# Mutating an antibody Fv against homoserine dehydrogenase

The target is homoserine dehydrogenase from Desulfovibrio: MAIVGLGRVGTFFLERLLKHANEGIRITAVVEMRDTPGKLRAQEEGIPIYTLGELSDHSENLDLIFELTGSLNVRAQLKSDLALAGNSRTIVVPETVAHVISCLLGEGCLPDVHPDKGF

The starting Fv, numbered sequentially along each chain, is: VH: QVQLQQSGPRLVRPSQTLSLTCAISGDSITSKYVSWSWIRQSPSRGLEWLGRTYTAGGVVNKYAVSVESRITVNPDTSRNQFTLQLNSVTPEDTALYYCARGDGDYGIAKGFQYWGQGTLVTVSS VL: QSALTQPASVSGSPGQSITISCTGTSSNIGDGYTVHWYQQHPDKAPKVLLYENTKRASGVSSRFSGSKSGNTASLTISGLQAEDQADYHCQSLDDDDRFVFGGGTKLTVL

Backbone model:
């Protein structure tokens, strides 16, 4: 799986998933343009840092992309890029599903830091 | 080679609309992962970003707060160009205007890699 | 006022090193957004010098280097030369996806 956006929400989610890495969860790529704690953590774990274009080029081996930027435009563009590449296999997962997963893992829900953001 | 060629009037009267055009060669206005911006420069304000358009997969525009009530950036895919329209100008809008291409991740991540030649616009009676 | 703060001017003698600062806020540089630097000679358009804090644009001398810590980015020019006399601008992105510039710094080579 890949994570797009390692702000506060994406960093928290990455760290939760890394605690469960032995349970068959594999994070194979992240996308973040900022210098964030989540980006640093991904680098320490040896997880590739991609641009969005690079993620598209490597998407055939991805089951899930968690889109956690809070931007509807980023999510729409990811879906468009996958469609143009002929990829119907990879699922772009919205932040709401990541929120539910985090709540179910039992240490609290994701922070709500993405009010109505655009490009 | 990517080139940005600017055109438009150099004198505009107060309360009128400033219109400038940026023609693109060596690239497409619909190219993925780039954005197309207008930036102006004056001695008192330095460089000031005004607005951008991103046109891959649909048009998404963003404007600086200082001008957002007066500005429109319009892409023209058929002519491979984009325009600036700034309404209700005052002498404070006198500046050197540039168009520029922003690169990386929808054109916002890697700065402005290509710039137009600049157009000095004077707003005066 | 500019969203990013730069010194209005700096000066140095040939062969010296100088540093130009660019200070933002917690909503731009301080929130992890990277900094880009532009060199502008008189009567010329700005030209990208560094991008993403440290990466040199094509053809840019290794005498130009960048760093970022907290809310502040820095451009360092080592081995100062007469042709380095120019205006230098920093630029970043903010939490509302708006581009922001510094006020610019005039470098004088003595």
């Amino acid at each position: 799986m890949a994570i797009v956006g390692l702000g506060r929400v994406g960093t928290f989610f990455l760290e939760r998933l890394l605690k469960h890495a032995n349970e068959g969860i594999r994070i194979t790529a992240v996308v973040e343009m900022r210098d964030t704690p989540g980006k640093l953590r991904a680098q320490e774990e040896g997880i590739p840092i991609y641009t969005l274009g690079e993620l598209s080029d490597h998407s055939e081996n991805l089951d899930l992309i968690f889109e956690l930027t809070g931007s509807l435009n980023v999510r729409a563009q990811l879906k468009s890029d996958l469609a143009l590449a002929g990829n119907s296999r990879t699922i772009v997962v919205p932040e709401t599903v990541a929120h539910v997963i985090s709540c179910l893992l039992g240490e609290g829900c994701l922070p709500d830091v993405h009010p109505d953001k655009g490009f | 080679q990517v080139q940005l060629q600017q055109s438009g009037p150099r004198l505009v009267r107060p309360s009128q609309t400033l219109s400038l055009t940026c023609a693109i060669s060596g690239d497409s206005i619909t190219s993925k992962y780039v954005s197309w911006s207008w930036i102006r420069q004056s001695p008192s304000r330095g460089l000031e970003w005004l607005g951008r358009t991103y046109t891959a997969g649909g048009v998404v525009n963003k404007y600086a707060v200082s001008v957002e009530s007066r500005i429109t950036v319009n892409p023209d895919t058929s002519r491979n160009q984009f325009t600036l329209q700034l309404n209700s100008v005052t002498p404070e809008d006198t500046a050197l205007y540039y168009c520029a291409r922003g690169d990386g991740d929808y054109g916002i991540a890697k700065g402005f890699q290509y710039w137009g030649q600049g157009t000095l616009v004077t707003v005066s009676s | 006022q500019s969203a990013l703060t730069q010194p209005a001017s700096v000066s140095g003698s040939p062969g010296q090193s100088i540093t130009i600062s660019c200070t933002g806020t917690s909503s731009n540089i301080g929130d992890g957004y990277t900094v880009h630097w532009y060199q502008q000679h008189p009567d010329k358009a700005p030209k990208v010098l560094l991008y993403e804090n440290t990466k040199r644009a094509s053809g840019v001398s290794s005498r130009f280097s960048g760093s970022k810590s907290g809310n502040t980015a820095s451009l360092t020019i080592s081995g100062l030369q007469a042709e380095d006399q120019a205006d230098y601008h920093c630029q970043s992105l903010d939490d509302d996806d708006r581009f922001v510039f510094g006020g610019g710094t005039k470098l004088t080579v003595l």

All structures and binding effects described here are computed, and none has been measured.

## Round 1: VH lysine 32 to glycine, VL leucine 93 to methionine, VL aspartate 96 to phenylalanine

VH Lys32 forms a salt bridge with target Asp81, VL Leu93 rests against target Met33, and VL Asp96 grazes target Phe119. Together, the mutations are predicted to be highly detrimental to binding, so the starting design remains the running best. No reliable pose emerges, although losing the salt bridge is a plausible cost.

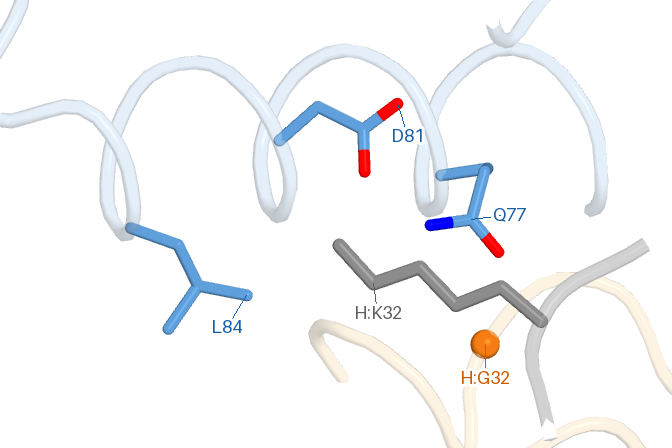
VH lysine 32 to glycine, with the old side chain gray, the new residue orange, and target Gln77, Asp81 and Leu84 blue. Each close-up shows one of several predicted models, with close polar atoms joined by dashes; a bond that most other predictions lack is treated as absent in the text.

## Round 2: VH tyrosine 33 to histidine, VH isoleucine 108 to aspartate

VH Tyr33 lies against target Leu52 and Gly53 and hydrogen-bonds to Asp81, while VH Ile108 contacts target Met33. The mutated binder should bind far less avidly than the running best. Its placement is uncertain, but both mutations remove nonpolar surface, which may matter.

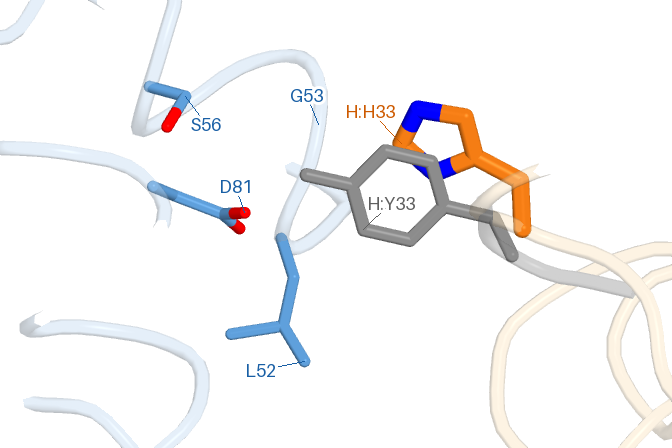
VH tyrosine 33 to histidine, overlaid on the earlier pose near target Leu52, Gly53 and Asp81.

## Round 3: VH tyrosine 106 to glutamate, VL glycine 32 to glutamate, VL leucine 93 to histidine

VH Tyr106 touches target Leu52, Val74, Gln77 and Phe119. VL Gly32 shares a backbone hydrogen bond with target Asp35, and VL Leu93 meets target Met33. Once these mutations are in the sequence, predicted affinity is much lower. The complex cannot be modelled confidently, but glutamate may be unwelcome beside hydrophobic or acidic target residues.

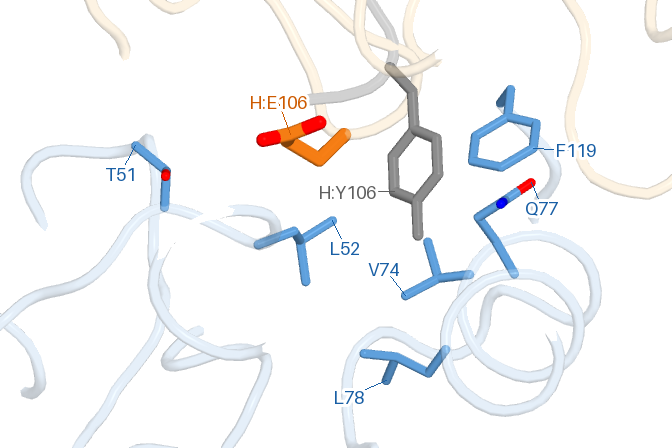
VH tyrosine 106 to glutamate, overlaid on the earlier pose near target Leu52, Val74, Gln77 and Phe119.

## Round 4: VH glycine 57 to valine, VL tyrosine 33 to lysine, VL aspartate 97 to glycine

VH Gly57 makes no consistent contact, whereas VL Tyr33 covers target Met33 and Arg34. VL Asp97 forms a salt bridge with target Lys117 and touches Phe119. Built from the running best, this variant is predicted to be much the weaker binder. It has no dependable pose, so repulsion between the new lysine and target Arg34 is only a possibility.

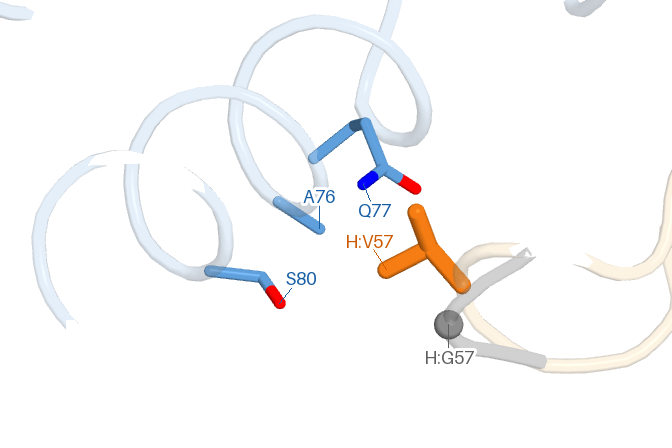
VH glycine 57 to valine, overlaid on the earlier pose near target Ala76, Gln77 and Ser80.

## Round 5: VL asparagine 53 to aspartate, VL aspartate 97 to serine

VL Asn53 hydrogen-bonds to target Asp35, and VL Asp97 pairs with target Lys117. In the prediction, this mutant looks like a large step backward. Its contacts are unresolved, but it probably brings two acids together while giving up a salt bridge.

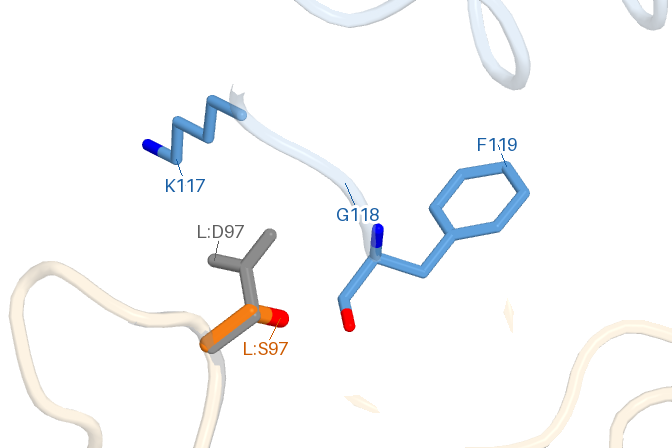
VL aspartate 97 to serine, overlaid on the earlier pose near target Lys117 and Phe119.

## Round 6: VH glycine 57 to tyrosine, VH aspartate 105 to asparagine, VL aspartate 97 to threonine

VH Asp105 contacts target Thr51 and Leu52, hydrogen-bonding to the latter's backbone. VH Gly57 lacks a steady partner, and VL Asp97 pairs with target Lys117. Applied to this binder, the mutations are predicted to harm binding severely. No trustworthy pose shows whether the added bulk or the lost charges are responsible.

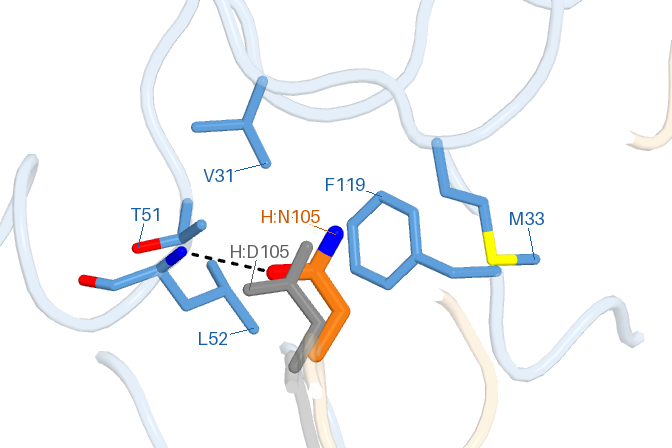
VH aspartate 105 to asparagine near target Met33, Thr51 and Leu52.

## Round 7: VH aspartate 105 to serine, VL aspartate 97 to isoleucine

These aspartates engage the target's Leu52 backbone and Lys117, respectively. With both replaced, the binder should bind much less avidly than the running best, still the starting design. The pose is uncertain, though losing those polar interactions could contribute.

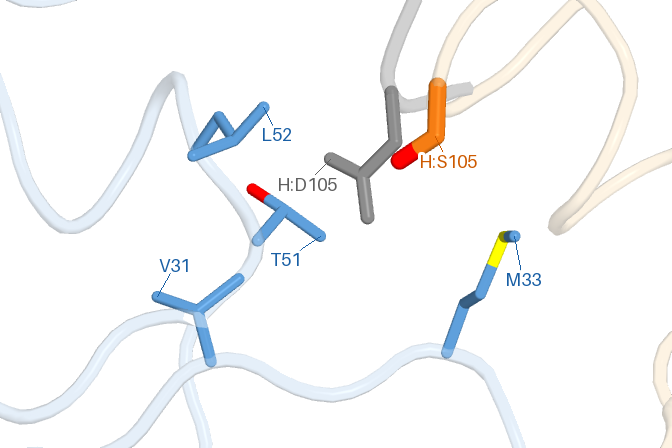
VH aspartate 105 to serine, overlaid on the earlier pose near target Thr51 and Leu52.

## Round 8: VH lysine 32 to arginine, VH tyrosine 54 to asparagine, VH alanine 56 to serine

VH Lys32 pairs with target Asp81, while VH Tyr54 and Ala56 only brush target Gln77. With these mutations in place, predicted affinity is higher, and the variant becomes the running best.

VH Arg32 keeps the salt bridge, hydrogen-bonds to target Ser80 and leans on Leu84. VH Ser56 hydrogen-bonds to target Gln77, and VH Asn54 grazes target Asn73. Elsewhere, VH Tyr33 gains packing against target Asp81, while VH Asp105 and Tyr106 lose theirs against target Thr51 and Leu52, respectively. Added hydrogen bonding along the target helix may explain the gain, but no mutation is tested alone.

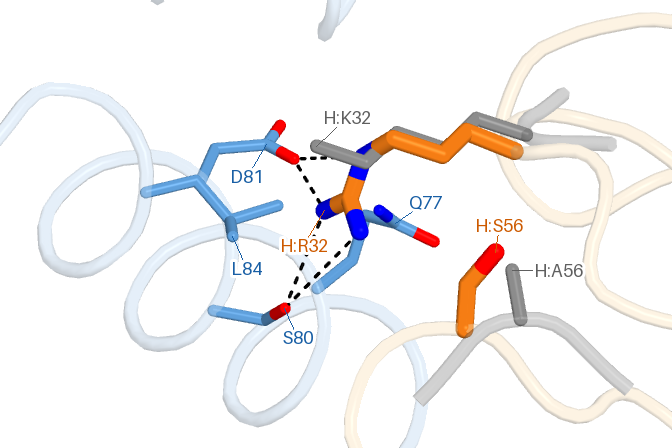
VH lysine 32 to arginine and alanine 56 to serine near target Gln77, Ser80, Asp81 and Leu84.

## Round 9: VH serine 56 to threonine, VL glycine 32 to proline, VL asparagine 53 to serine

VH Ser56 hydrogen-bonds to target Gln77, as VL Gly32 and Asn53 do to target Asp35. Derived from the running best, the variant is expected to be by far the weaker binder. No credible pose results. Proline restricts the backbone and lacks an amide hydrogen, so it may disrupt the bond to target Asp35.

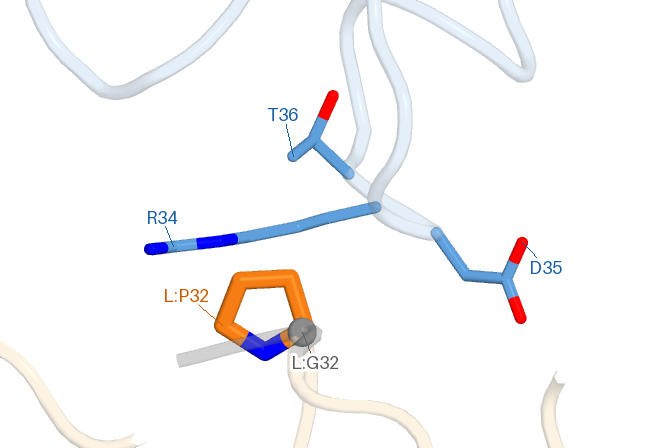
VL glycine 32 to proline near target Arg34, Asp35 and Thr36.

## Round 10: VH aspartate 105 to isoleucine, VH isoleucine 108 to aspartate

VH Asp105 sits against target Leu52, and VH Ile108 against target Met33. As modelled, the mutant looks about level with the running best, and it is not kept. VH Ile105 meets target Asn73 and Val74, while VH Asp108 merely skims target Thr51. VH Tyr106 trades target Asn73 for Val31, Glu32 and Met33, perhaps offsetting the Met33 contacts lost at VH positions 108 and 109.

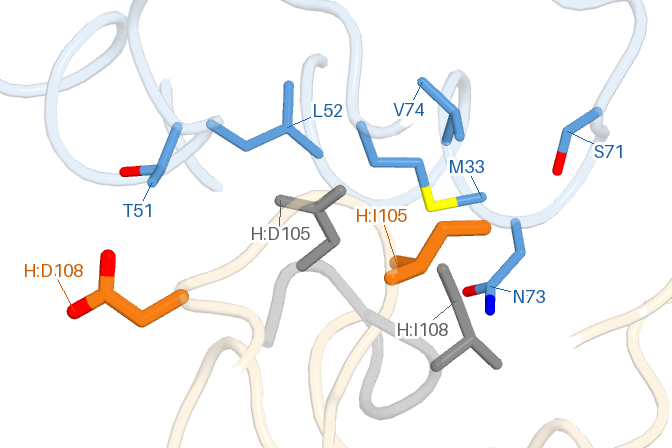
VH aspartate 105 to isoleucine and isoleucine 108 to aspartate near target Met33, Thr51, Leu52, Asn73 and Val74.

## Round 11: VH tyrosine 33 to histidine, VH isoleucine 108 to aspartate

In the running best, VH Tyr33 contacts target Leu52, Gly53 and Gln77 and hydrogen-bonds to Asp81. VH Ile108 still touches target Met33. On this background, the pair is predicted to be detrimental to binding. VH His33 retains only target Gly53, and VH Asp108 and Ala109 make no packing contact with target Met33. Since VH Asp108 is tolerated in round 10, albeit with another partner, histidine's shorter reach is the likelier cause.

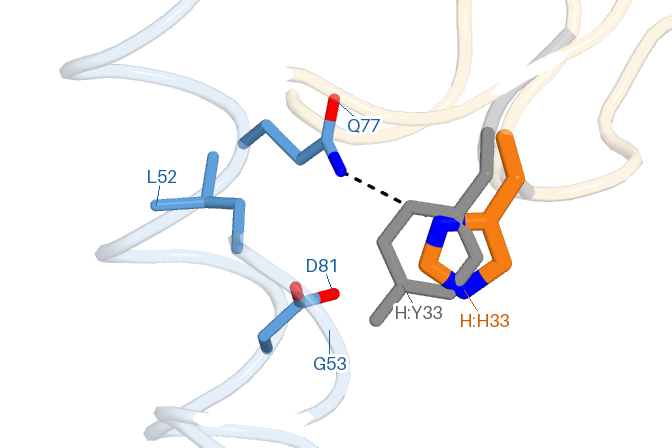
VH tyrosine 33 to histidine near target Leu52, Gly53, Gln77 and Asp81.

## Round 12: VH asparagine 54 to tyrosine, VH aspartate 105 to isoleucine

VH Asn54 lightly touches target Asn73, and VH Asp105 rests on target Leu52. This binder should bind far less avidly than the running best. VH Tyr54 packs against and hydrogen-bonds to target Gln77, but VH Ile105 only grazes target Leu52, Ser71, Asn73 and Val74. That looser fit than in round 10 may contribute, though the contacts do not explain so large a loss.

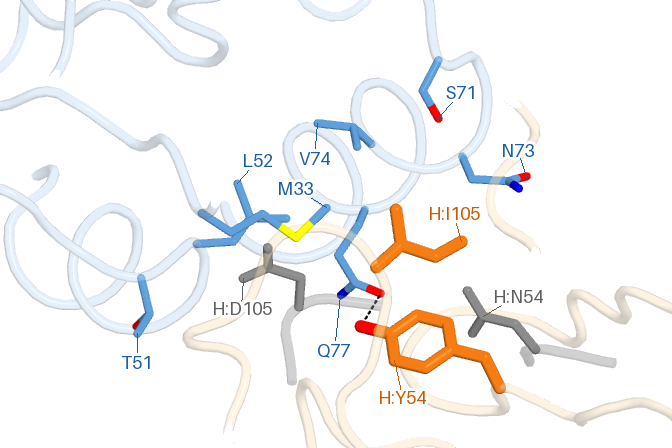
VH aspartate 105 to isoleucine and asparagine 54 to tyrosine near target Leu52, Asn73, Val74 and Gln77.

## Round 13: VL glycine 32 to alanine, VL tyrosine 33 to phenylalanine

VL Gly32 bonds to the backbone of target Asp35, and VL Tyr33 lies across target Met33 and Arg34. Once both are replaced, computed affinity is much lower. No reliable pose is available, but this loop may need glycine's flexibility, tyrosine's hydroxyl, or both.

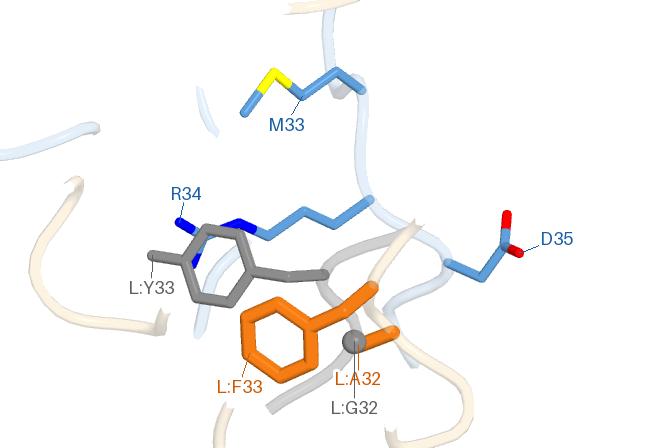
VL glycine 32 to alanine and tyrosine 33 to phenylalanine near target Met33, Arg34 and Asp35.

## Round 14: VH tyrosine 106 to threonine, VL aspartate 31 to glutamate

VH Tyr106 now contacts target Asn73 and Val74, and VL Asp31 forms a salt bridge with target Arg34. Built from the running best, this variant is predicted to be the stronger binder and replaces it. Both new residues keep the same partners, so the contacts do not explain the gain. Compact threonine may fit more easily, or longer glutamate may reach the arginine with less strain.

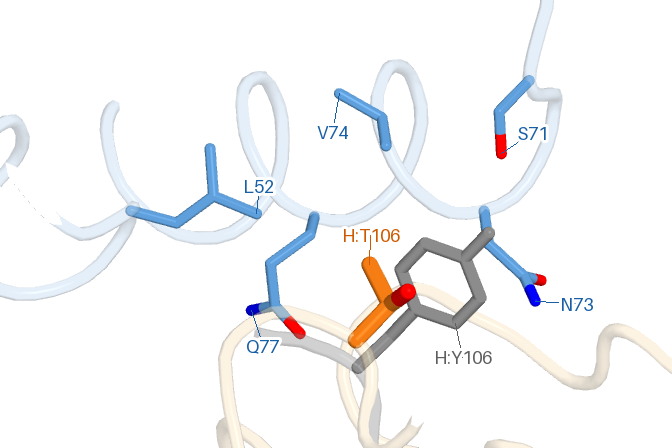
VH tyrosine 106 to threonine near target Asn73, Val74 and Gln77.

## Round 15: VH arginine 32 to lysine, VH glycine 57 to arginine

VH Arg32 pairs with target Asp81, and VH Gly57 skims target Ala76 and Ser80. In the prediction, this mutant looks like a major setback, and it is dropped. Its pose is unresolved, but a large residue at VH position 57 may crowd the target helix.

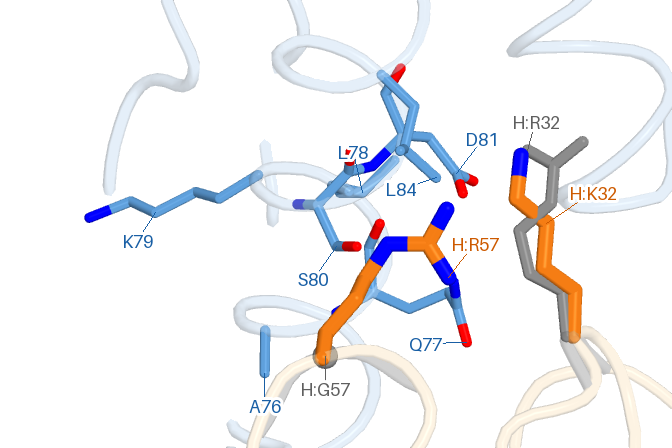
VH glycine 57 to arginine and arginine 32 to lysine, overlaid on the earlier pose near target Ala76, Ser80 and Asp81.

## The final design and what the target favors

The overall best combines the mutations of rounds 8 and 14: VH: QVQLQQSGPRLVRPSQTLSLTCAISGDSITSRYVSWSWIRQSPSRGLEWLGRTNTSGGVVNKYAVSVESRITVNPDTSRNQFTLQLNSVTPEDTALYYCARGDGDTGIAKGFQYWGQGTLVTVSS VL: QSALTQPASVSGSPGQSITISCTGTSSNIGEGYTVHWYQQHPDKAPKVLLYENTKRASGVSSRFSGSKSGNTASLTISGLQAEDQADYHCQSLDDDDRFVFGGGTKLTVL

It is predicted to bind far better than the starting design, and its interface is modelled with moderate confidence.

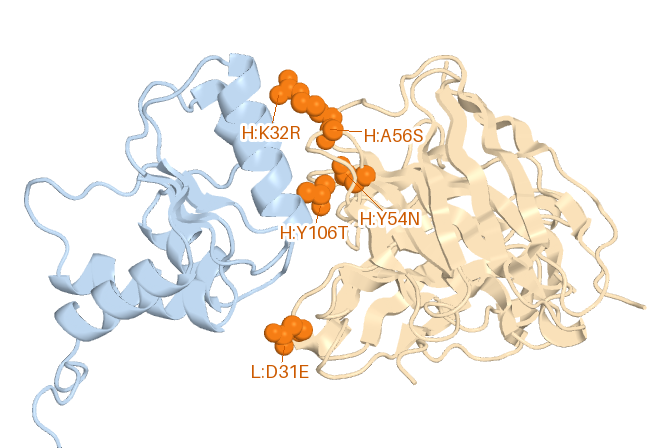
The final complex, with the target pale blue, the binder pale orange and side chains that differ from the start as orange spheres.

Along the target helix bearing Gln77, Ser80 and Asp81, the predictions favor hydrogen-bond donors: a positive VH Arg32, an aromatic VH Tyr33 and a small VH Ser56, accompanied by VH Asn54. A compact VH Thr106 suffices against target Asn73 and Val74, while VH Asp105 accepts a hydrogen bond from the target Leu52 backbone.

In the target loop, Met33 is best matched by nonpolar surface from VH Ile108 and Ala109 and VL Tyr33 and Leu93. Target Arg34 pairs with acidic VL Glu31, and target Asp35 with the VL Gly32 backbone, neutral VL Asn53 and positive VL Lys68.

The predictions disfavor enlarging VL Gly32 or VH Gly57, or replacing VL Asp97 or either chain's Tyr33. Because every round combines mutations, these preferences for individual positions remain inferences.